User: A threonine in a loop of the target makes backbone hydrogen bonds with two binder glutamines at once. The target is a Caenorhabditis U2A'/phosphoprotein 32 family A C-terminal domain-containing protein, and its partner is a 70-residue minibinder.

Target: MPIHACVAHKIHQEAPVDKLIVNSKVVLTGLNLKSIPSAIIKNRECIETLILDNNMLTENSFNMPKFRNLKELAVRNNRIRNISVFMVNIQKNCPNLEVLRIRNNPDWPVRLKKEEKHRVFNFLKKLRFLDELETTRQKSYSDSSSHTSHSSESE

Starting binder: SLSPEQRAEGTREFEAAGPDPDALIDAYIAFALARGITTEEGAAEAQSTLQEIRRSPPEEARAIFRKHLQ

Structure prediction before any mutation:
């Protein structure tokens, strides 16, 4: 949509119009949704946070138009089974996603192993939190190689 | 409260949805977004109404939606 819509206006208001930031958040918990509502798709450019917990969405429900501005998606307690298909759909259709909450889905591990978590973060390059239960940095530089730290950044 | 335009649009969405519960949910979401359901209070109210519509038989679900178009 035209940048004009985002300029709306709400952005220019003052007050902690951060009610407008809240305005970019949609909560549709517990509605037995099997697919993303068309009204949400139509308004996707204005949505930064989408909470769809406790529905009946599957991995294929996310084969949907691209949500360019979506930063946070919660789909806990849904019917997402094929994680690979889900992740491909999210990578394609939610390219700027930073937070994903997905626990309590069929066949989703109750406890995600470290390597599985790492694989998700490598696949979704902008993701910062996966089921933000523990937001610890995963980076542990070798301390004994302090002289190599700069080379790894190689500008 | 609703502007005449918001009420007219919501009524159109409501009528187009008919008794189909999934269509009613979609229509109410569209209606809530058009009203600017963008505050935490409005979002909670809309979610509560959506839950009520979802769990009601078709005739009751439609009555609930219709009440909000007033």
């Amino acid at each position: 949509m035209p940048i004009h819509a985002c300029v709306a206006h709400k952005i220019h208001q003052e007050a902690p119009v951060d009610k407008l930031i809240v305005n970019s958040k949609v909560v549709l918990t517990g509605l037995n949704l099997k697919s993303i509502p068309s009204a949400i798709i139509k308004n996707r450019e204005c949505i930064e946070t989408l909470i769809l917990d406790n529905n009946m969405l599957t991995e294929n429900s996310f084969n949907m138009p691209k949500f360019r501005n979506l930063k946070e998606l919660a789909v806990r307690n849904n019917r997402i089974r094929n994680i690979s298909v889900f992740m491909v759909n999210i990578q394609k259709n939610c390219p700027n996603l930073e937070v994903l909450r997905i626990r309590n889905n069929p066949d989703w591990p109750v406890r995600l192993k470290k390597e599985e978590k790492h694989r998700v973060f490598n696949f979704l390059k902008k993701l910062r939190f996966l089921d933000e239960l523990e937001t610890t940095r995963q980076k542990s530089y070798s301390d004994s190689s302090s002289h190599t730290s700069h080379s790894s950044e190689s500008e | 409260s609703l502007s005449p335009e918001q009420r007219a649009e919501g009524t159109r969405e409501f009528e187009a949805a008919g008794p189909d519960p999934d269509a009613l949910i979609d229509a109410y979401i569209a209606f809530a977004l058009a009203r600017g359901i963008t505050t935490e209070e409005g979002a909670a109210e809309a979610q509560s109404t959506l839950q009520e519509i979802r769990r009601s038989p078709p005739e009751e679900a439609r009555a609930i939606f219709r009440k909000h178009l007033q």

How do they meet?

Advisor: Binder helix 3 lies along that threonine, Thr29, and the target's Leu31 and Asn32. Helix 2 covers target Leu28, Pro37, Ala39, Ile40 and Asn43. Every structure and binding outcome here is computed, not measured.

User: Binder Gln51 and Arg54 hydrogen-bond to the target backbone at Thr29 and Leu31, respectively. Is predicted binding impaired by Gln51→Val/Arg54→Leu?

Advisor: Yes, severely, and no reliable pose emerges. Neither new side chain can hydrogen-bond, which probably matters.

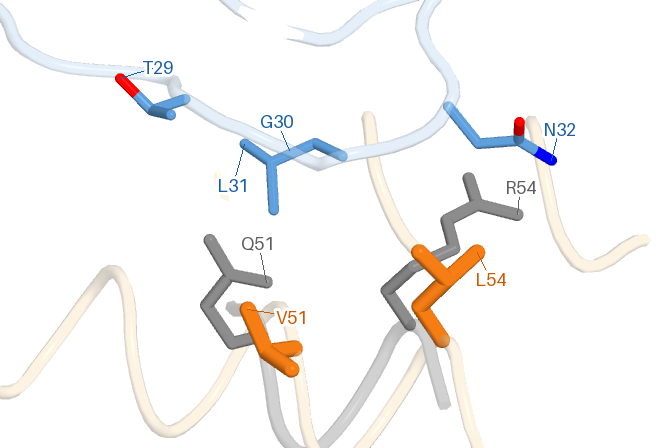
Gln51→Val/Arg54→Leu near target Thr29 and Leu31, with old side chains gray, new ones orange and target residues blue. Dashes in these pictures mark polar contacts in a single prediction; the text follows the consensus of the predictions, so the two can differ.

User: Binder Gln47 and Gln51 both bond to target Thr29. True or false: Gln47→Arg/Gln51→Ala would cost predicted binding.

Advisor: True, much is lost, and the binder's placement becomes uncertain. Removing both glutamines may release the loop.

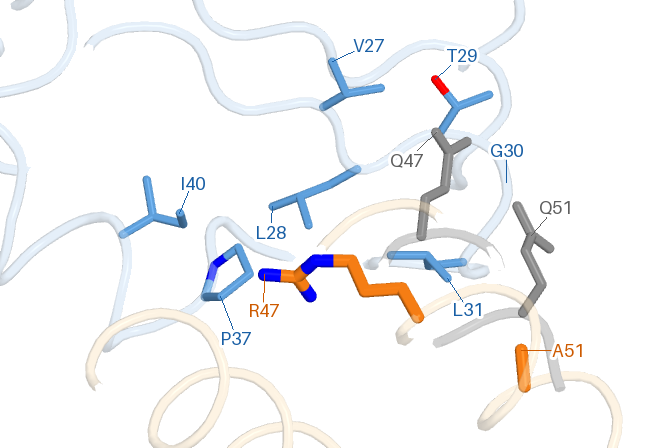
Gln47→Arg/Gln51→Ala overlaid on the earlier pose, near target Thr29.

User: Binder Ile29 nestles among target Leu28, Pro37, Ala39 and Ile40, while Gln51 holds the loop. In the model, does Ile29→Phe/Gln51→Asn tighten or loosen the complex?

Advisor: It loosens it greatly, leaving no dependable pose. The ring may crowd the patch, or the shorter amide may fall short of the loop.

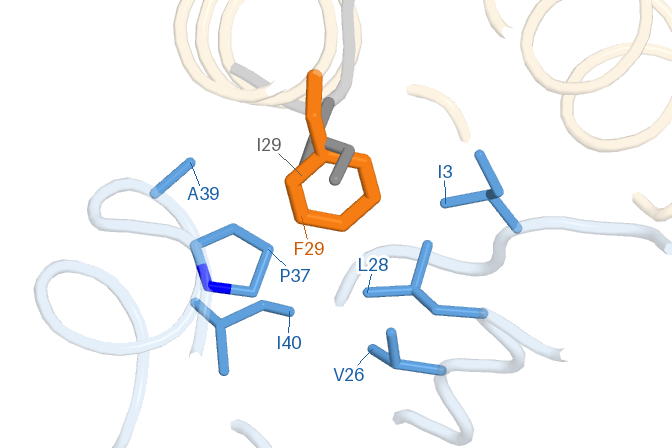
Ile29→Phe among target Leu28, Pro37, Ala39 and Ile40.

User: Binder Thr38, in a loop, rests on target Asn23, and Arg54 on target Leu31 and Asn32. Does Thr38→Leu/Arg54→Asn strengthen the predicted hold?

Advisor: No, it gets far weaker, with no settled arrangement. Losing arginine's reach is one possible cause.

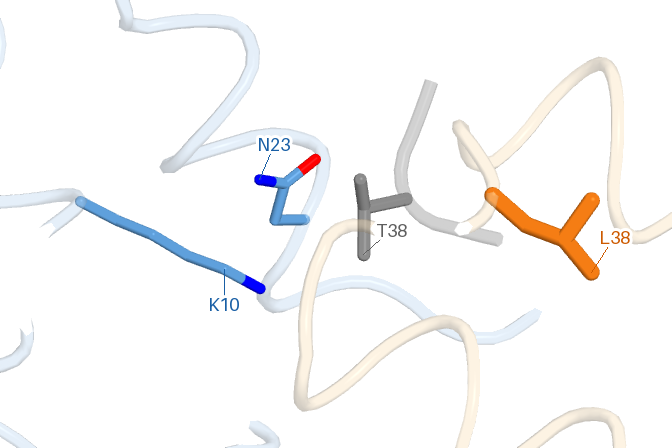
Thr38→Leu overlaid on the earlier pose, near target Lys10 and Asn23.

User: Binder Leu50 leans on target Leu31, beside Gln51's hydrogen bond. Is the Leu50→Ala/Gln51→Arg variant a stronger binder in the model?

Advisor: No, it's much weaker and cannot be placed reliably. Alanine offers less hydrophobic surface, and arginine may not reproduce glutamine's geometry.

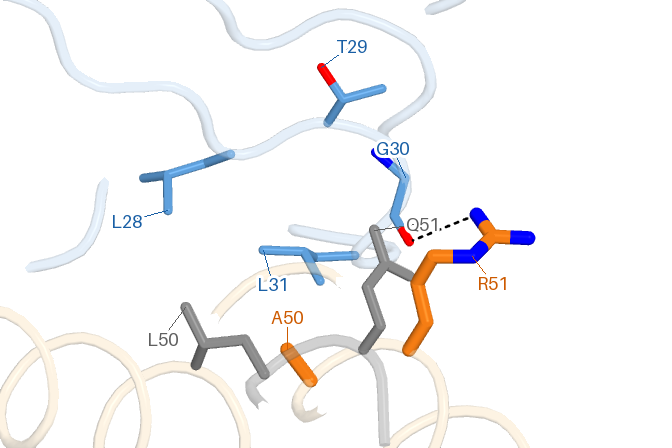
Leu50→Ala/Gln51→Arg beside target Thr29 and Leu31.

User: Binder Ile29 fills the patch around target Pro37, and Ala30 grazes target Ala39. Is predicted binding impaired by Ile29→Leu/Ala30→Leu?

Advisor: Yes, impaired. The binder shifts, with Leu29 keeping the same partners and Leu30 settling against target Ala39. These contacts don't explain the loss.

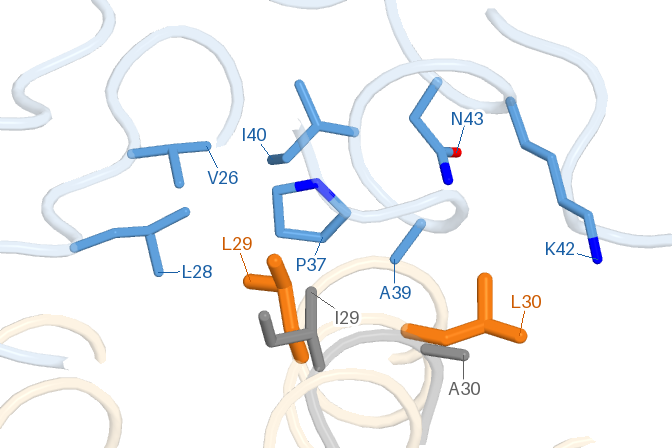
Ile29→Leu/Ala30→Leu near target Pro37, Ala39 and Ile40.

User: Binder Thr38 meets target Asn23, and Arg54 bonds to target Leu31. True or false: Thr38→Ser/Arg54→Phe would cost predicted binding.

Advisor: True, a great deal, and no clear pose remains. Phenylalanine cannot supply that backbone bond, which plausibly contributes.

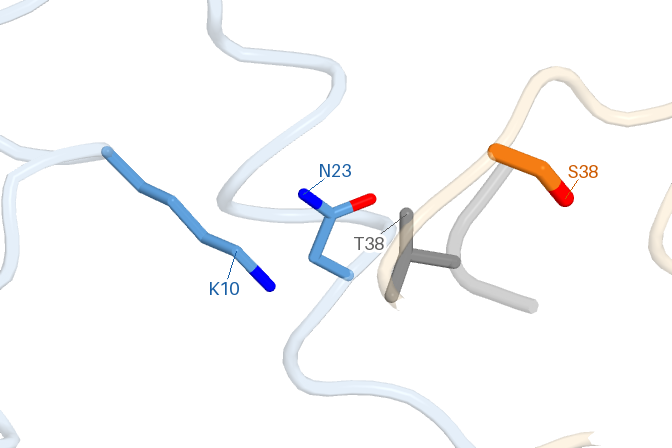
Thr38→Ser overlaid on the earlier pose, near target Lys10 and Asn23.

User: Binder loop residue Thr39 has no steady partner, while Leu50 touches target Leu31. Does Thr39→Ile/Leu50→Ser tighten or loosen the modelled complex?

Advisor: It loosens it sharply, leaving the interface unresolved. Small, polar serine is probably a poor partner for leucine.

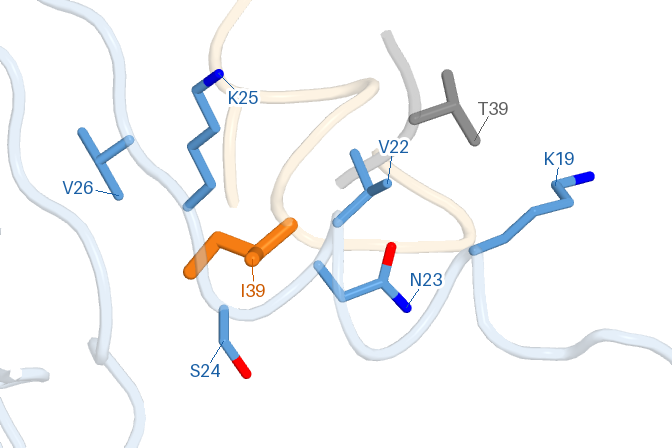
Thr39→Ile overlaid on the earlier pose, near target Val22 and Asn23.

User: Binder Gly10, in helix 1, makes no lasting contact, and Gln47 bonds to target Thr29. Does Gly10→Phe/Gln47→Leu strengthen the predicted hold?

Advisor: Yes, it does, and this becomes the running best. In a shifted pose, Leu47 trades the hydrogen bond for packing against target Val27, Leu28 and Thr29, while Phe10 finds no steady partner. Leucine likely suits that largely nonpolar stretch, though neither substitution is tested alone.

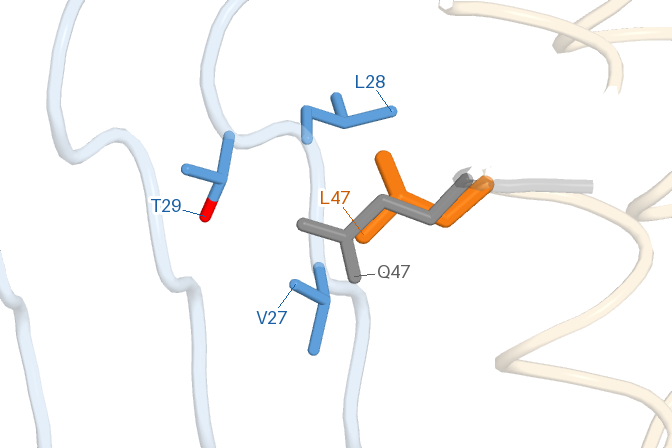
Gln47→Leu beside target Val27, Leu28 and Thr29.

User: In that design's loop, Ile37 has no steady contact and Thr38 just brushes target Ile21. Is the Ile37→Asp/Thr38→Asp variant a stronger binder in the model?

Advisor: Yes, stronger, and both substitutions join the running best. The pose moves, with Asp38 skimming target Val22 and Asn23 and Asp37 lacking a regular partner. Such sparse contacts leave the gain unexplained.

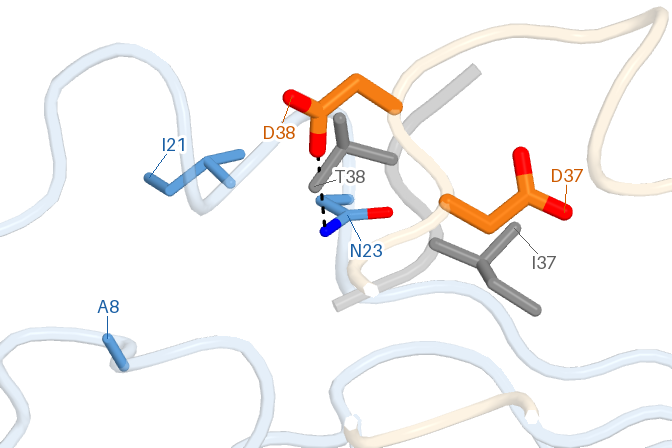
Ile37→Asp/Thr38→Asp near target Ile21 and Asn23.

User: Binder Ile29 still occupies its nonpolar patch, with Ala30 grazing target Ala39. Is predicted binding impaired by Ile29→Tyr/Ala30→Leu?

Advisor: Yes, heavily, with no trustworthy pose. As with phenylalanine, the ring may be too bulky here.

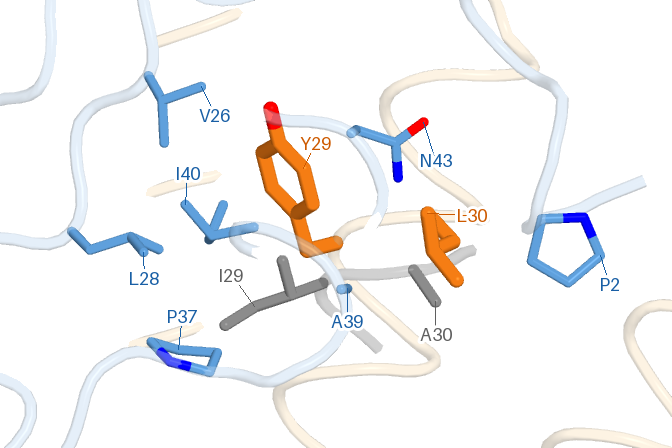
Ile29→Tyr/Ala30→Leu near target Leu28, Pro37, Ala39 and Ile40.

User: Binder Leu47 now lies against target Val27 and Leu28, and Gln51 bonds to target Thr29 and touches Leu31. True or false: Leu47→Tyr/Gln51→Lys would cost predicted binding.

Advisor: True, much is lost. The binder shifts, Tyr47 bonds to the target's Thr29 backbone, and Lys51 keeps only the Leu31 contact. The new bond apparently cannot replace leucine's packing and glutamine's bond together.

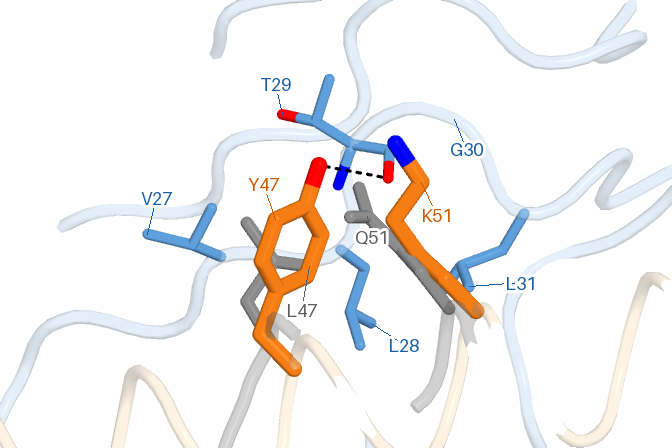
Leu47→Tyr/Gln51→Lys along target Val27 through Leu31.

User: Binder Asp26 now hydrogen-bonds to target Ser38's side chain and the backbone of Ser38 and Ala39. Arg54 still bonds to target Leu31. Does Asp26→Val/Arg54→Pro tighten or loosen the modelled complex?

Advisor: It loosens it drastically, and no convincing pose survives. Neither replacement can make those bonds, and proline may also distort helix 3.

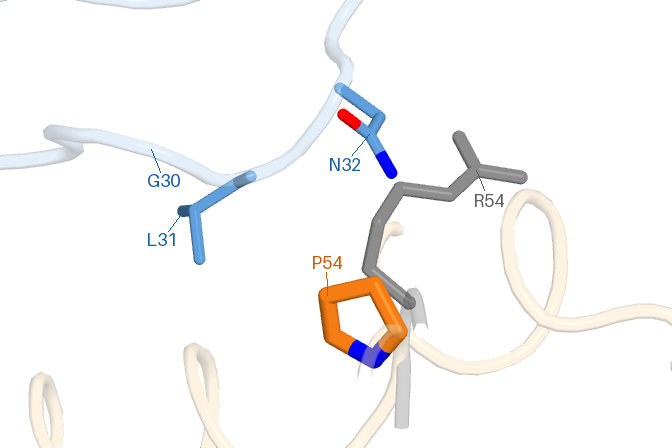
Arg54→Pro beside target Gly30, Leu31 and Asn32.

User: Binder Glu9, in helix 1, has no steady contact, while Gln51 bonds to target Thr29. Does Glu9→Gln/Gln51→Asn strengthen the predicted hold?

Advisor: No, it gets far weaker. The pose changes, Gln9 remains unengaged, and Asn51 only brushes target Thr29, Gly30 and Leu31. The same amide on a chain one carbon shorter probably cannot reach the backbone, although Gln9 could contribute.

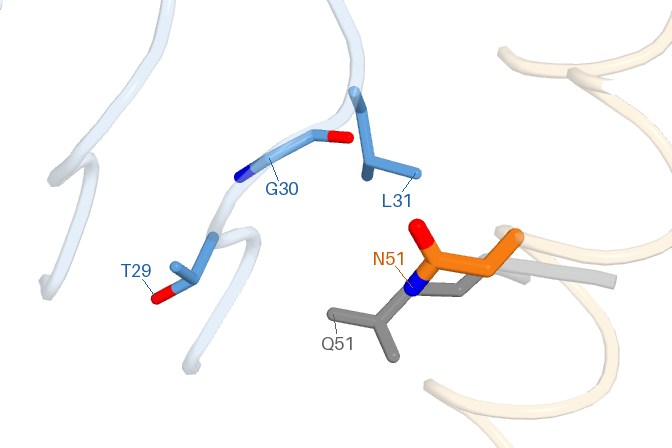
Gln51→Asn beside target Thr29, Gly30 and Leu31.

User: Binder Asp38 skims target Val22 and Asn23, and Leu47 covers target Val27 and Leu28. Is the Asp38→Ala/Leu47→Arg variant a stronger binder in the model?

Advisor: No, it's weaker. Ala38 grazes target Ile21 and Val22, and Arg47 retains only Val27. As the binder shifts, its Leu33 gains target Leu20 and Ile21, but its Asp26 loses the Ser38 bonds and its Ile29 leaves Ala39. Those losses seem to outweigh the gains.

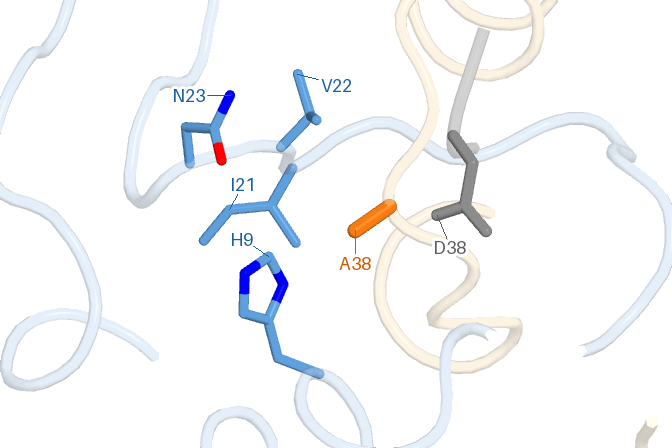
Asp38→Ala near target Ile21, Val22 and Asn23.

User: Binder Leu33 rests on target Ala39 and Asn43, while loop residue Gly36 has no steady partner. Is predicted binding impaired by Leu33→Asn/Gly36→Gln?

Advisor: Yes, greatly. In the altered pose, Asn33 hardly reaches those residues, Gln36 finds no lasting contact, and binder Ile29 loses target Ala39. Leucine's nonpolar bulk probably helps seat helix 2.

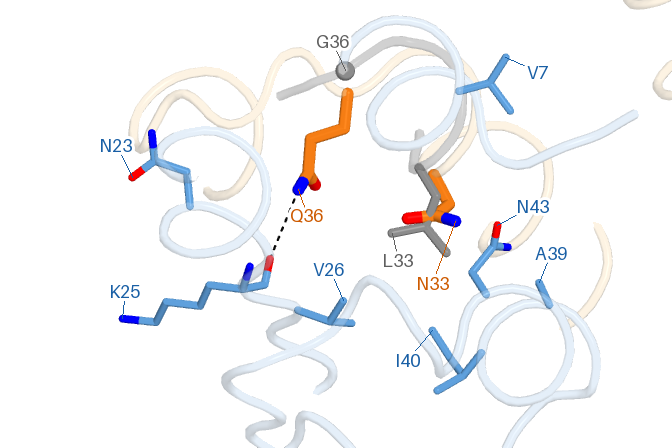
Leu33→Asn/Gly36→Gln near target Asn23, Ala39 and Asn43.

User: Which design is best overall?

Advisor: The one carrying Gly10→Phe/Ile37→Asp/Thr38→Asp/Gln47→Leu. It is predicted to bind far better than the start, with a confidently modelled interface.

Final binder: SLSPEQRAEFTREFEAAGPDPDALIDAYIAFALARGDDTEEGAAEALSTLQEIRRSPPEEARAIFRKHLQ

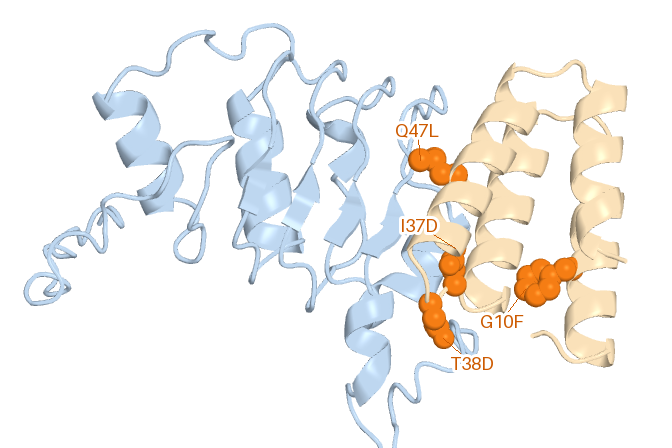
The final complex, with the target pale blue, the binder pale orange and side chains that differ from the start as orange spheres.

User: What does this target want from a binder?

Advisor: The predictions favor aliphatic packing flanked by hydrogen bonds to the target's backbone. On binder helix 2, that means Ile29 in the patch around target Pro37, Leu33 against Ala39 and Asn43, and Asp26 bonding to Ser38 and Ala39. On helix 3, it means Leu47 against target Val27 and Leu28, Leu50 against Leu31, and long, polar Gln51 and Arg54 reaching the backbone of Thr29 and Leu31. Binder Phe10, Asp37 and Asp38 accompany the gains without a clear contact role.

The predictions disfavor aromatic rings at binder position 29, small or polar residues at 33 and 50, arginine or tyrosine at 47, and replacing Asp26, Gln51 or Arg54. Because every variant pairs two substitutions, each single-position preference remains an inference.